User: The target is nucleoid-associated protein F4048_01025, from Gammaproteobacteria.

Target sequence: MKKINDLGDFLGQAQQMQAHMQQLQSEITKTEVVGESGAGLVRLTMNGAHEVLKVSVDPSLMNPEESEILEELIAAAANDAARRVEAAHQKKMSEMAGGLGGLGGLARKLSG

Starting nanobody: QVQLQESGGGLVQAGGSLRLSCAASGSISGDDYVGWYRQAPGKQREFVAISRGKKRYQAGSVKGRFTISRDNAKNTVYLQMNSLEPEDTAVYYCNVERNSQEYWGQGTQVTVSA

Predicted starting complex, target first:
């Protein structure tokens, strides 16, 4: 008889953890970062899905003489944004692991 | 963590030359973006020159007069400034960008008298 109640408790905890993981993934995907290069001459907004949402270029780069540095700095800003997305992902995972560490780590200790 | 220290600023007459130096406390990689920026009183900071690897870029207003270079053995970035004009008067800042990290010096004053 206790097996049916234990299974229901287990399934409830699994569903709650799945909901937490879905929320975490949604927060990561919605997170926006701004990558920069050339001390802010180029700014590039990227979300957690690595979609580029906006590129902003300082007017001093908007002429043919500056085309090569503009191209270089766009690439640098994109790479910077990608690194910031990864850092935000790790921060969210650490925050969830800390919360899951409180819930999940305790649950594993109690289950032993 | 890189500390940057500019030197070589000062007062010079129009038409003169100066060489700014930026000493870094750690090694500078060819993949780092190194640069010089300047800010005159009441104006926005503007780029002067940027370099990565063998590529060198100068702002149009200083092209042909200013040259960025580096000495890897001394971990030093230079700005050679020739044919100086009063409009070049500003505080000049050295900058190194490495991945997502940005390092700035304290700045050195360059004053060009007519």
């Amino acid at each position: 008889m206790k097996k049916i109640n234990d299974l229901g408790d287990f399934l409830g905890q699994a569903q709650q953890m799945q909901a937490h993981m879905q929320q975490l993934q949604s927060e990561i995907t919605k997170t926006e970062v701004v990558g920069e290069s050339g001390a802010g001459l180029v700014r590039l907004t990227m979300n957690g899905a690595h979609e580029v949402l906006k590129v902003s270029v300082d007017p001093s780069l908007m002429n043919p003489e500056e085309s090569e540095i503009l191209e270089e700095l766009i690439a640098a800003a994109a790479n910077d944004a990608a690194r910031r997305v990864e850092a935000a992902h790790q921060k969210k995972m650490s925050e969830m692991a800390g919360g899951l560490g409180g819930l999940g780590g305790l649950a594993r200790k109690l289950s032993g | 963590q890189v500390q940057l220290q500019e030197s070589g600023g000062g007062l010079v007459q129009a038409g003169g030359s100066l060489r700014l130096s930026c000493a870094a406390s750690g090694s500078i990689s060819g993949d780092d973006y190194v640069g010089w920026y300047r800010q005159a009183p009441g104006k926005q900071r503007e780029f002067v020159a940027i370099s990565r690897g063998k590529k060198r870029y100068q702002a149009g207003s200083v092209k042909g007069r200013f040259t960025i270079s580096r000495d890897n053995a001394k971990n030093t970035v230079y700005l050679q400034m020739n044919s100086l004009e009063p409009e070049d008067t500003a505080v000049y800042y050295c900058n190194v960008e490495r991945n997502s990290q940005e390092y700035w010096g304290q700045g050195t004053q360059v004053t060009v008298s007519a």

All structures and effects here are computed predictions, with nothing measured in a lab.

Numbering each chain sequentially, what does Asn99Arg do in the binder's CDR3?

Model: Asn99 rests against target Arg83 and hydrogen-bonds to it through the backbone. Predicted binding is unchanged, so the starting sequence remains the working design. Arginine keeps both contacts, which may offset having two positive charges close together.

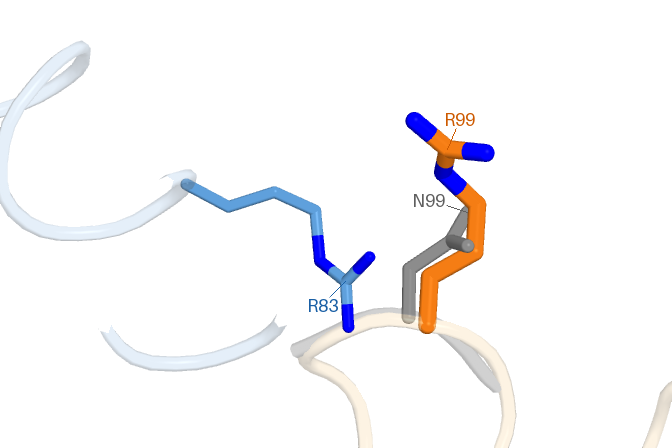
Asn99Arg beside target Arg83, with the old side chain gray, the new one orange and target residues blue. The close-ups each come from a single predicted structure, whose polar contacts are dashed; the text follows the consensus of the predictions, so the two can differ.

User: What about Gln58Tyr in CDR2?

Model: Gln58 only grazes target Glu66. Predicted affinity holds level. Tyrosine is just as peripheral and is not kept.

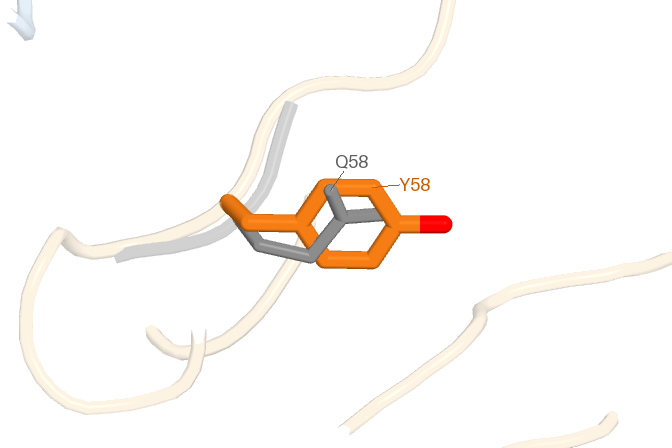
Gln58Tyr, with no target residue close enough to draw.

User: And Gln58Glu?

Model: Starting from the same faint contact with target Glu66, predicted binding is unchanged. Glutamate probably sits too far away for repulsion to matter, and Gln58 stays.

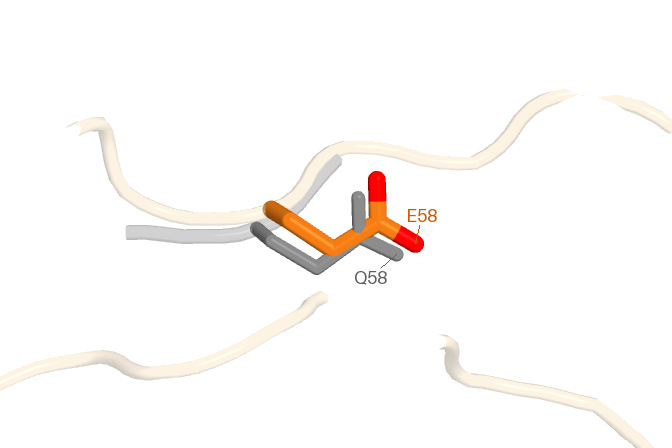
Gln58Glu, with no target residue in drawing range.

User: What happens with Tyr33Asn in CDR1?

Model: Tyr33 lies against target Glu72 and Ala76 and hydrogen-bonds to Glu72. Predicted affinity falls. Asparagine makes no lasting contact, and although binder Arg52 reaches target Leu73 and binder Lys55 pairs with target Glu68, these apparently cannot make up for the ring.

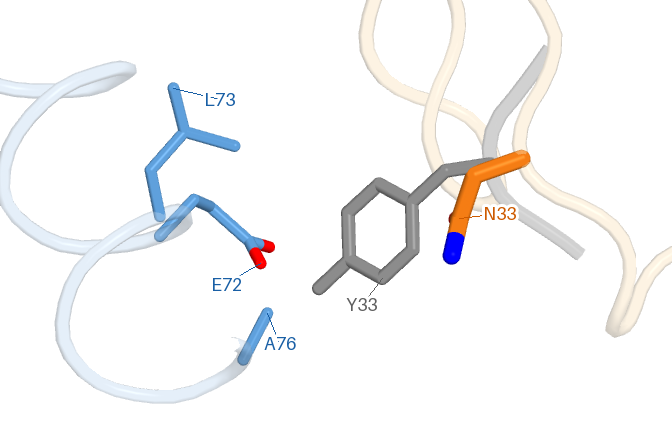
Tyr33Asn with target Glu72, Leu73 and Ala76.

User: How does Arg52Gly in CDR2 fare?

Model: Arg52 forms a salt bridge with target Glu72. Predicted binding is reduced. Glycine hardly reaches Glu72, and binder Lys55 loses its own bridge there too. Leaving that acid without either partner likely outweighs a new backbone hydrogen bond from binder Ser100 to target Arg84.

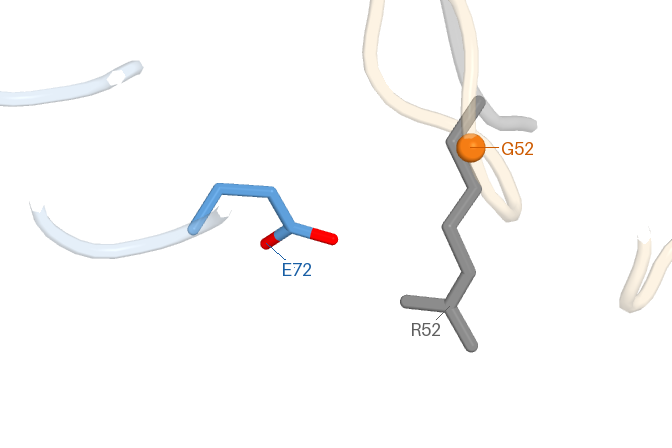
Arg52Gly with target Glu72.

User: Suppose Tyr33Trp, Arg52Lys, Ala59Gly and Ser100Asn come together?

Model: Tyr33 and Arg52 hold target Glu72, Ala59 brushes Glu66, and Ser100 hydrogen-bonds to Asp80 and Arg83. Predicted affinity falls sharply. Trp33 lies against target Glu72 and Leu73, Lys52 has no stable partner, and Gly59 stays marginal. Asn100 touches both old partners but bonds only to Arg83. Lost polar contacts may contribute, though no single replacement can be blamed.

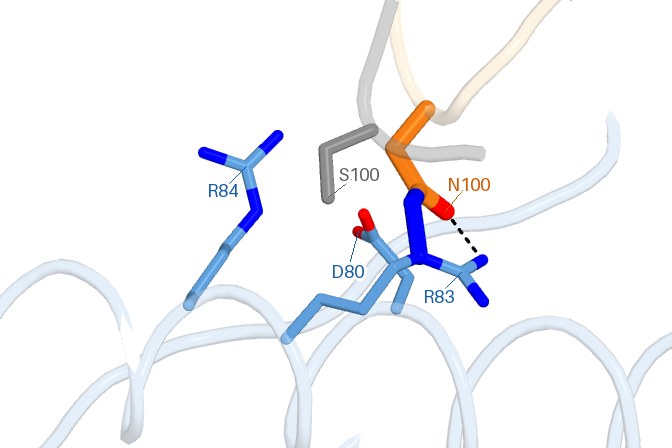
Ser100Asn with target Asp80, Arg83 and Arg84.

User: What does Tyr33Phe do?

Model: Tyr33 offers target Glu72 a hydrogen bond while covering it and Ala76. Predicted affinity rises, and this mutant becomes the working design. Phenylalanine gives up the bond but adds target Leu73, which binder Ile50 now touches too. This patch of helix seems to prefer a wholly nonpolar ring.

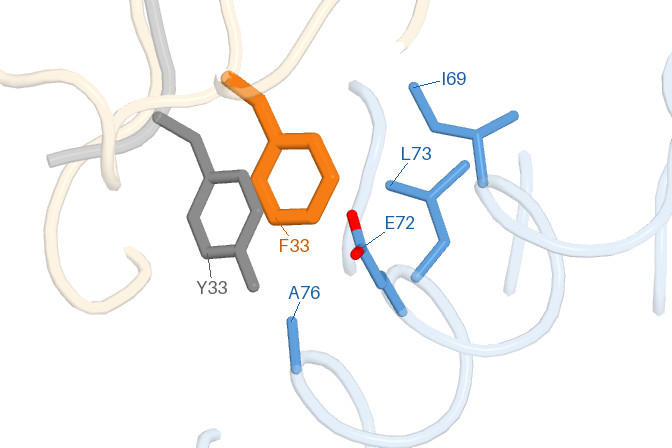
Tyr33Phe with target Ile69, Glu72, Leu73 and Ala76.

User: And Tyr57Arg in CDR2?

Model: In the working design, Tyr57 hydrogen-bonds to the backbone of target Ser60 and touches Leu61, Asn63, Glu66 and Ile69. The replacement reduces predicted binding. Arginine bonds to the Leu61 backbone instead and touches only Leu61 and Ile69. A flexible, charged chain may suit this partly nonpolar spot poorly.

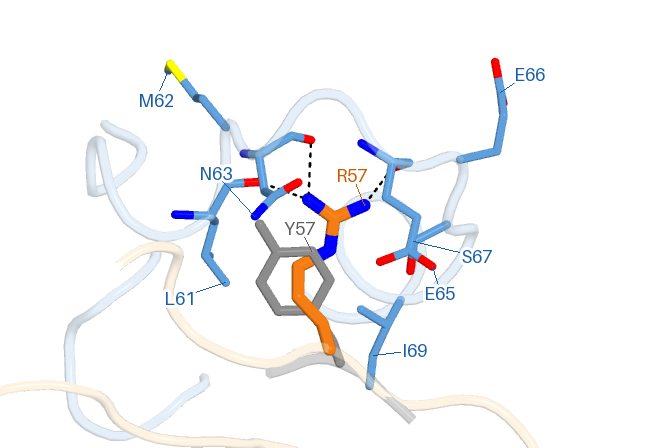
Tyr57Arg with target residues including Leu61, Asn63, Glu66 and Ile69.

User: What about Ile50Leu, Arg52Tyr, Glu97Asp and Glu102Phe together?

Model: Ile50 touches target Ile69 and Leu73, and Arg52 pairs with Glu72. In CDR3, Glu97 hydrogen-bonds to the target backbone at Gly38 and Ala39, and Glu102 at Ala39. Predicted affinity falls. Leu50 keeps the same neighbors and the two rings find surfaces to rest on, but Asp97 bonds only to Gly38. Losing the salt bridge and both bonds to Ala39 is a plausible joint cause.

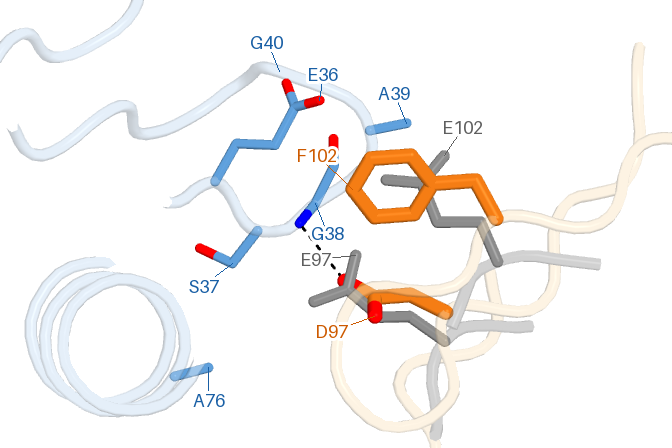
Glu102Phe and Glu97Asp with target Glu36 through Gly40, and Ala76.

User: How about Lys55Ala, Tyr57Gly, Asn99Arg and Gln101Val?

Model: Lys55 touches target Glu68 and bridges to Glu72, while Tyr57 has its contacts between Ser60 and Ile69. Asn99 now only skims target Arg83, and Gln101 has no regular partner. Predicted binding is improved, and all four enter the working design.

Ala55 sits against target Glu68 and Ile69, Gly57 makes little contact, Arg99 lies near the like-charged Arg83, and Val101 stays free. Binder Phe47 gains target Ser60, and binder Ile50 trades Ile69 for Leu41. Smaller CDR2 side chains may let the surfaces settle differently, but the credit belongs to the set.

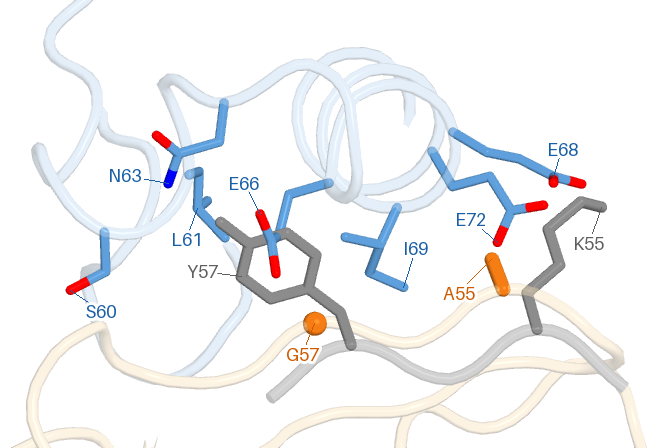
Tyr57Gly and Lys55Ala with target residues including Ser60, Glu68, Ile69 and Glu72.

User: What comes of Phe33Tyr, Ile50Leu, Ser51Ile and Glu102Ser?

Model: Phe33 covers target Ile69, Glu72, Leu73 and Ala76. Ile50 meets target Leu41 and Leu73, Ser51 grazes Ile69, and Glu102 bonds to Ala39. Predicted affinity falls. Tyr33 adds a bond to the Glu72 backbone, Leu50 swaps Leu41 for Ile69, and Ile51 finds no partner. Ser102 loses the Ala39 bond and binder Ser100 loses both its hydrogen bonds, so a looser CDR3 may be part of the cost.

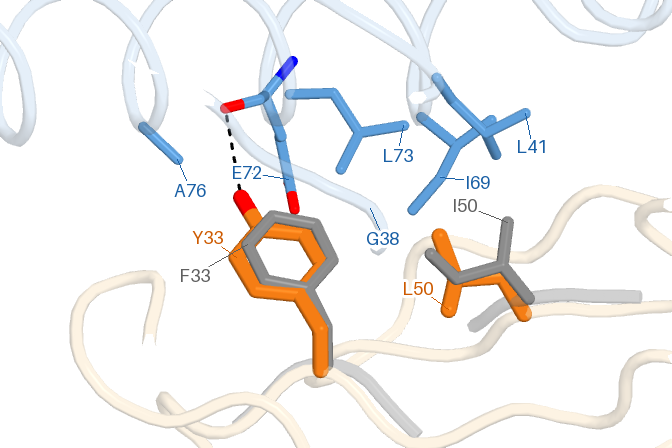
Phe33Tyr and Ile50Leu with target residues including Leu41, Ile69, Glu72 and Leu73.

User: And Lys54Arg in CDR2?

Model: Lys54 has no consistent contact with the target. Predicted binding is unchanged. Arginine finds none either and is not adopted.

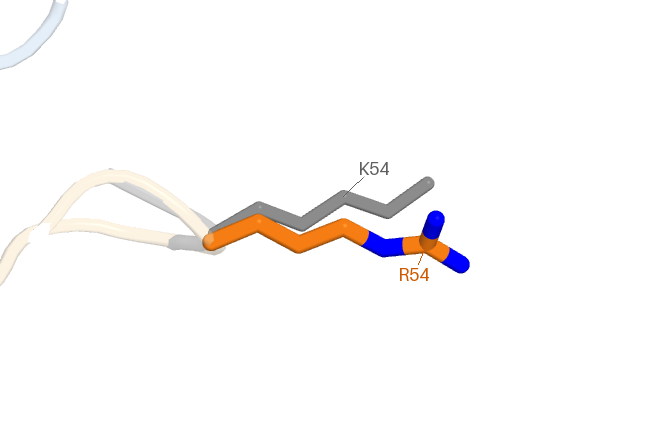
Lys54Arg, with no target residue near enough to show.

User: What if Phe33Val, Arg52Tyr, Ala55Leu and Gly57Ser are combined?

Model: Phe33, Arg52 and Ala55 line the target helix from Glu68 to Ala76, and Gly57 skims Glu66 and Ile69. Predicted binding is greatly reduced. Val33 reaches only target Leu73, and Tyr52 touches Ile69 and Glu72 without a salt bridge. Leu55 keeps its neighbors, and Ser57 bonds to Glu66. The missing ring at 33 is a likely contributor, though it is not isolated here.

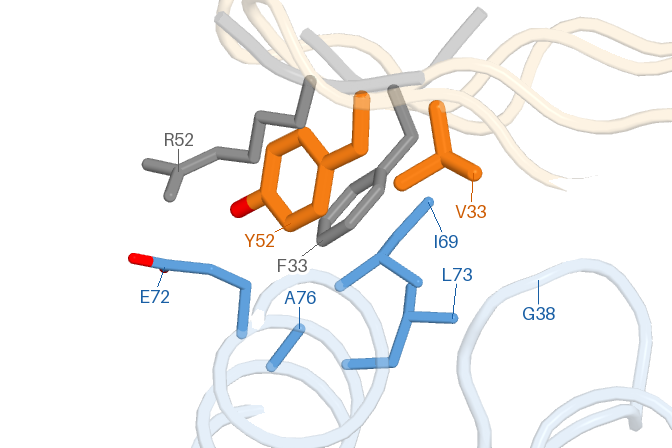
Phe33Val and Arg52Tyr with target Gly38, Ile69, Glu72, Leu73 and Ala76.

User: What does Arg52Ser do?

Model: Arg52 still bridges to target Glu72. Predicted affinity stays about the same, and arginine is retained. Serine hydrogen-bonds to Glu72, which suggests that a neutral partner can suffice here. Glycine, tried in an earlier background, has no side chain to do this.

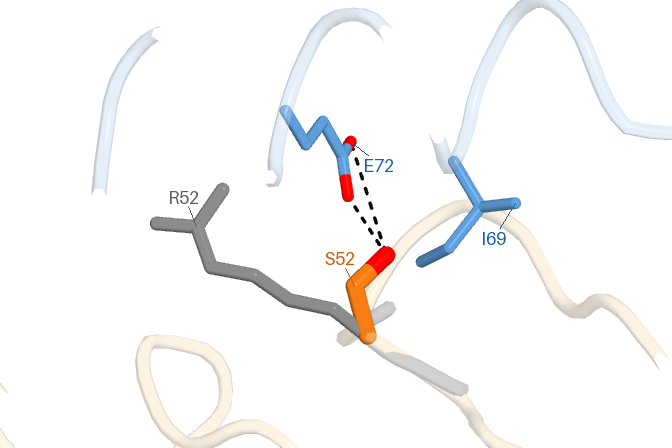
Arg52Ser with target Ile69 and Glu72.

User: And Arg56Ser in CDR2?

Model: Arg56 lightly brushes target Glu65, Glu66 and Ile69. No real change in predicted binding follows, so Arg56 stays. Serine is equally marginal, and the loss of binder Glu97's bond to target Ala39 appears tolerable.

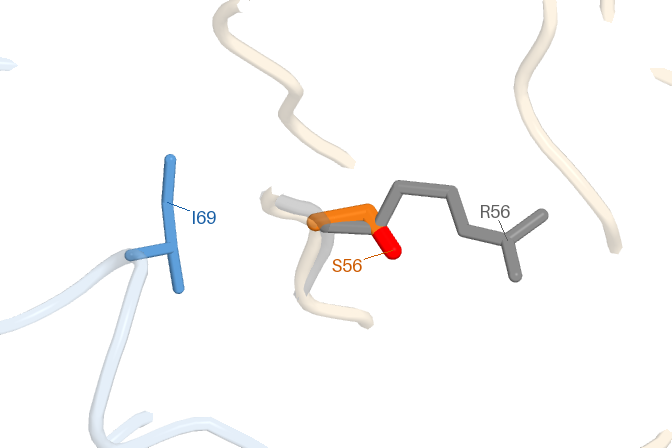
Arg56Ser with target Ile69.

User: How does Phe33Trp fare?

Model: Phe33 rests on target Ile69, Glu72, Leu73 and Ala76. Predicted affinity falls steeply. Tryptophan touches the same four residues, so the contacts do not explain the drop. Its larger ring may fit them less well.

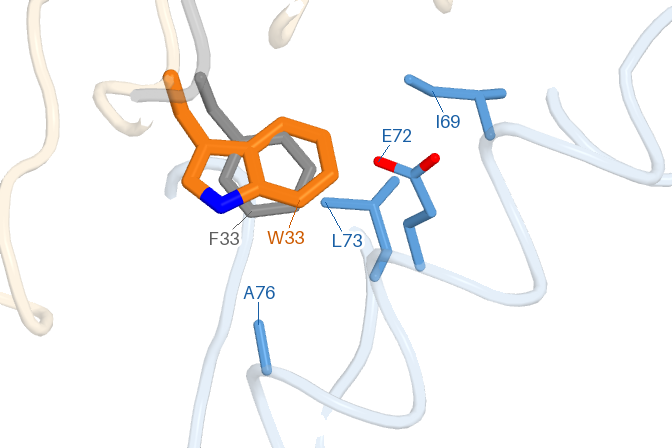
Phe33Trp with target Ile69, Glu72, Leu73 and Ala76.

User: What about Gln58Tyr on the present working design?

Model: Gln58 now hydrogen-bonds through its backbone to target Glu66. Predicted binding is unchanged, and glutamine remains. Tyrosine keeps that bond, presumably because it needs no particular side chain.

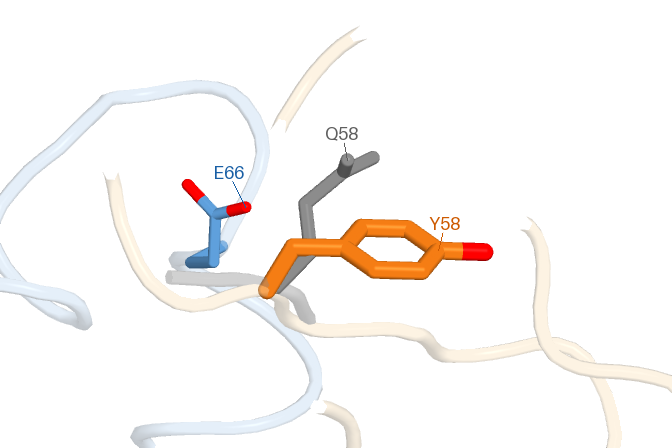
Gln58Tyr with target Glu66.

User: And Phe33Glu with Ala55Lys, Arg56Tyr and Gly57Trp?

Model: Phe33 and Ala55 lie on the target helix, while Arg56 and Gly57 make only glancing contact. Predicted binding is much reduced. The nanobody shifts, and Glu33 leaves the helix to bond to the backbone of target Gly38. Trp57 meets target Glu68, Ile69 and Glu72, while Lys55 and Tyr56 touch little or nothing. An acid facing a nonpolar, acid-flanked patch and extra CDR2 bulk could both contribute.

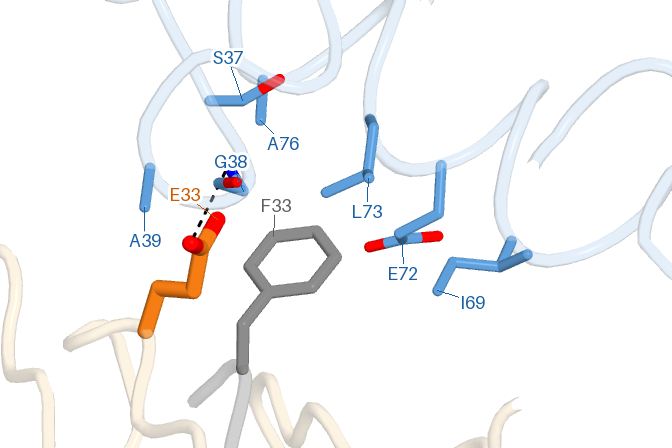
Phe33Glu with target residues including Gly38, Ile69, Glu72 and Leu73.

User: Which design is best overall?

Model: It is the working design carrying Tyr33Phe, Lys55Ala, Tyr57Gly, Asn99Arg and Gln101Val. Its predicted binding is far better than the start's, and its interface is modelled with confidence.

Final sequence: QVQLQESGGGLVQAGGSLRLSCAASGSISGDDFVGWYRQAPGKQREFVAISRGKARGQAGSVKGRFTISRDNAKNTVYLQMNSLEPEDTAVYYCNVERRSVEYWGQGTQVTVSA

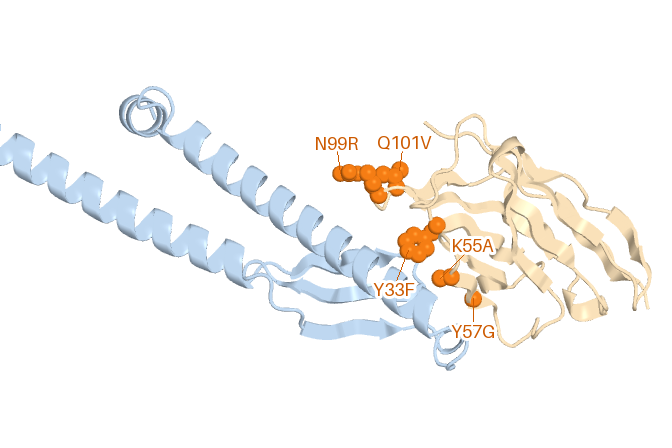
The final complex, with the target pale blue, the binder pale orange and side chains that differ from the start as orange spheres.

User: What does this target want from a binder?

Model: Most clearly, the predictions favor phenylalanine at binder position 33, against target Ile69, Glu72, Leu73 and Ala76. Tyrosine does less well, asparagine worse than tyrosine, and tryptophan far worse than phenylalanine. They also favor a polar partner for target Glu72 at position 52, either arginine or serine. Small residues at 55 and 57 look useful, though that evidence comes from combined replacements.

In CDR3, the models support keeping Glu97 and Glu102 on the target's Gly38–Ala39 backbone, and Ser100 bonded to Asp80 and Arg83, again judging from combinations. Binder Phe47 and Ile50 give nonpolar cover to target Leu41, while Tyr37 and Trp104 meet the Gly38–Ala39 loop, but none is varied alone. Positions 54, 56 and 58 tolerate the replacements tried without gain.

The predictions argue against shrinking, enlarging or charging the residue at 33, against glycine at 52 or arginine at 57, and against combinations that strip several hydrogen bonds from CDR3.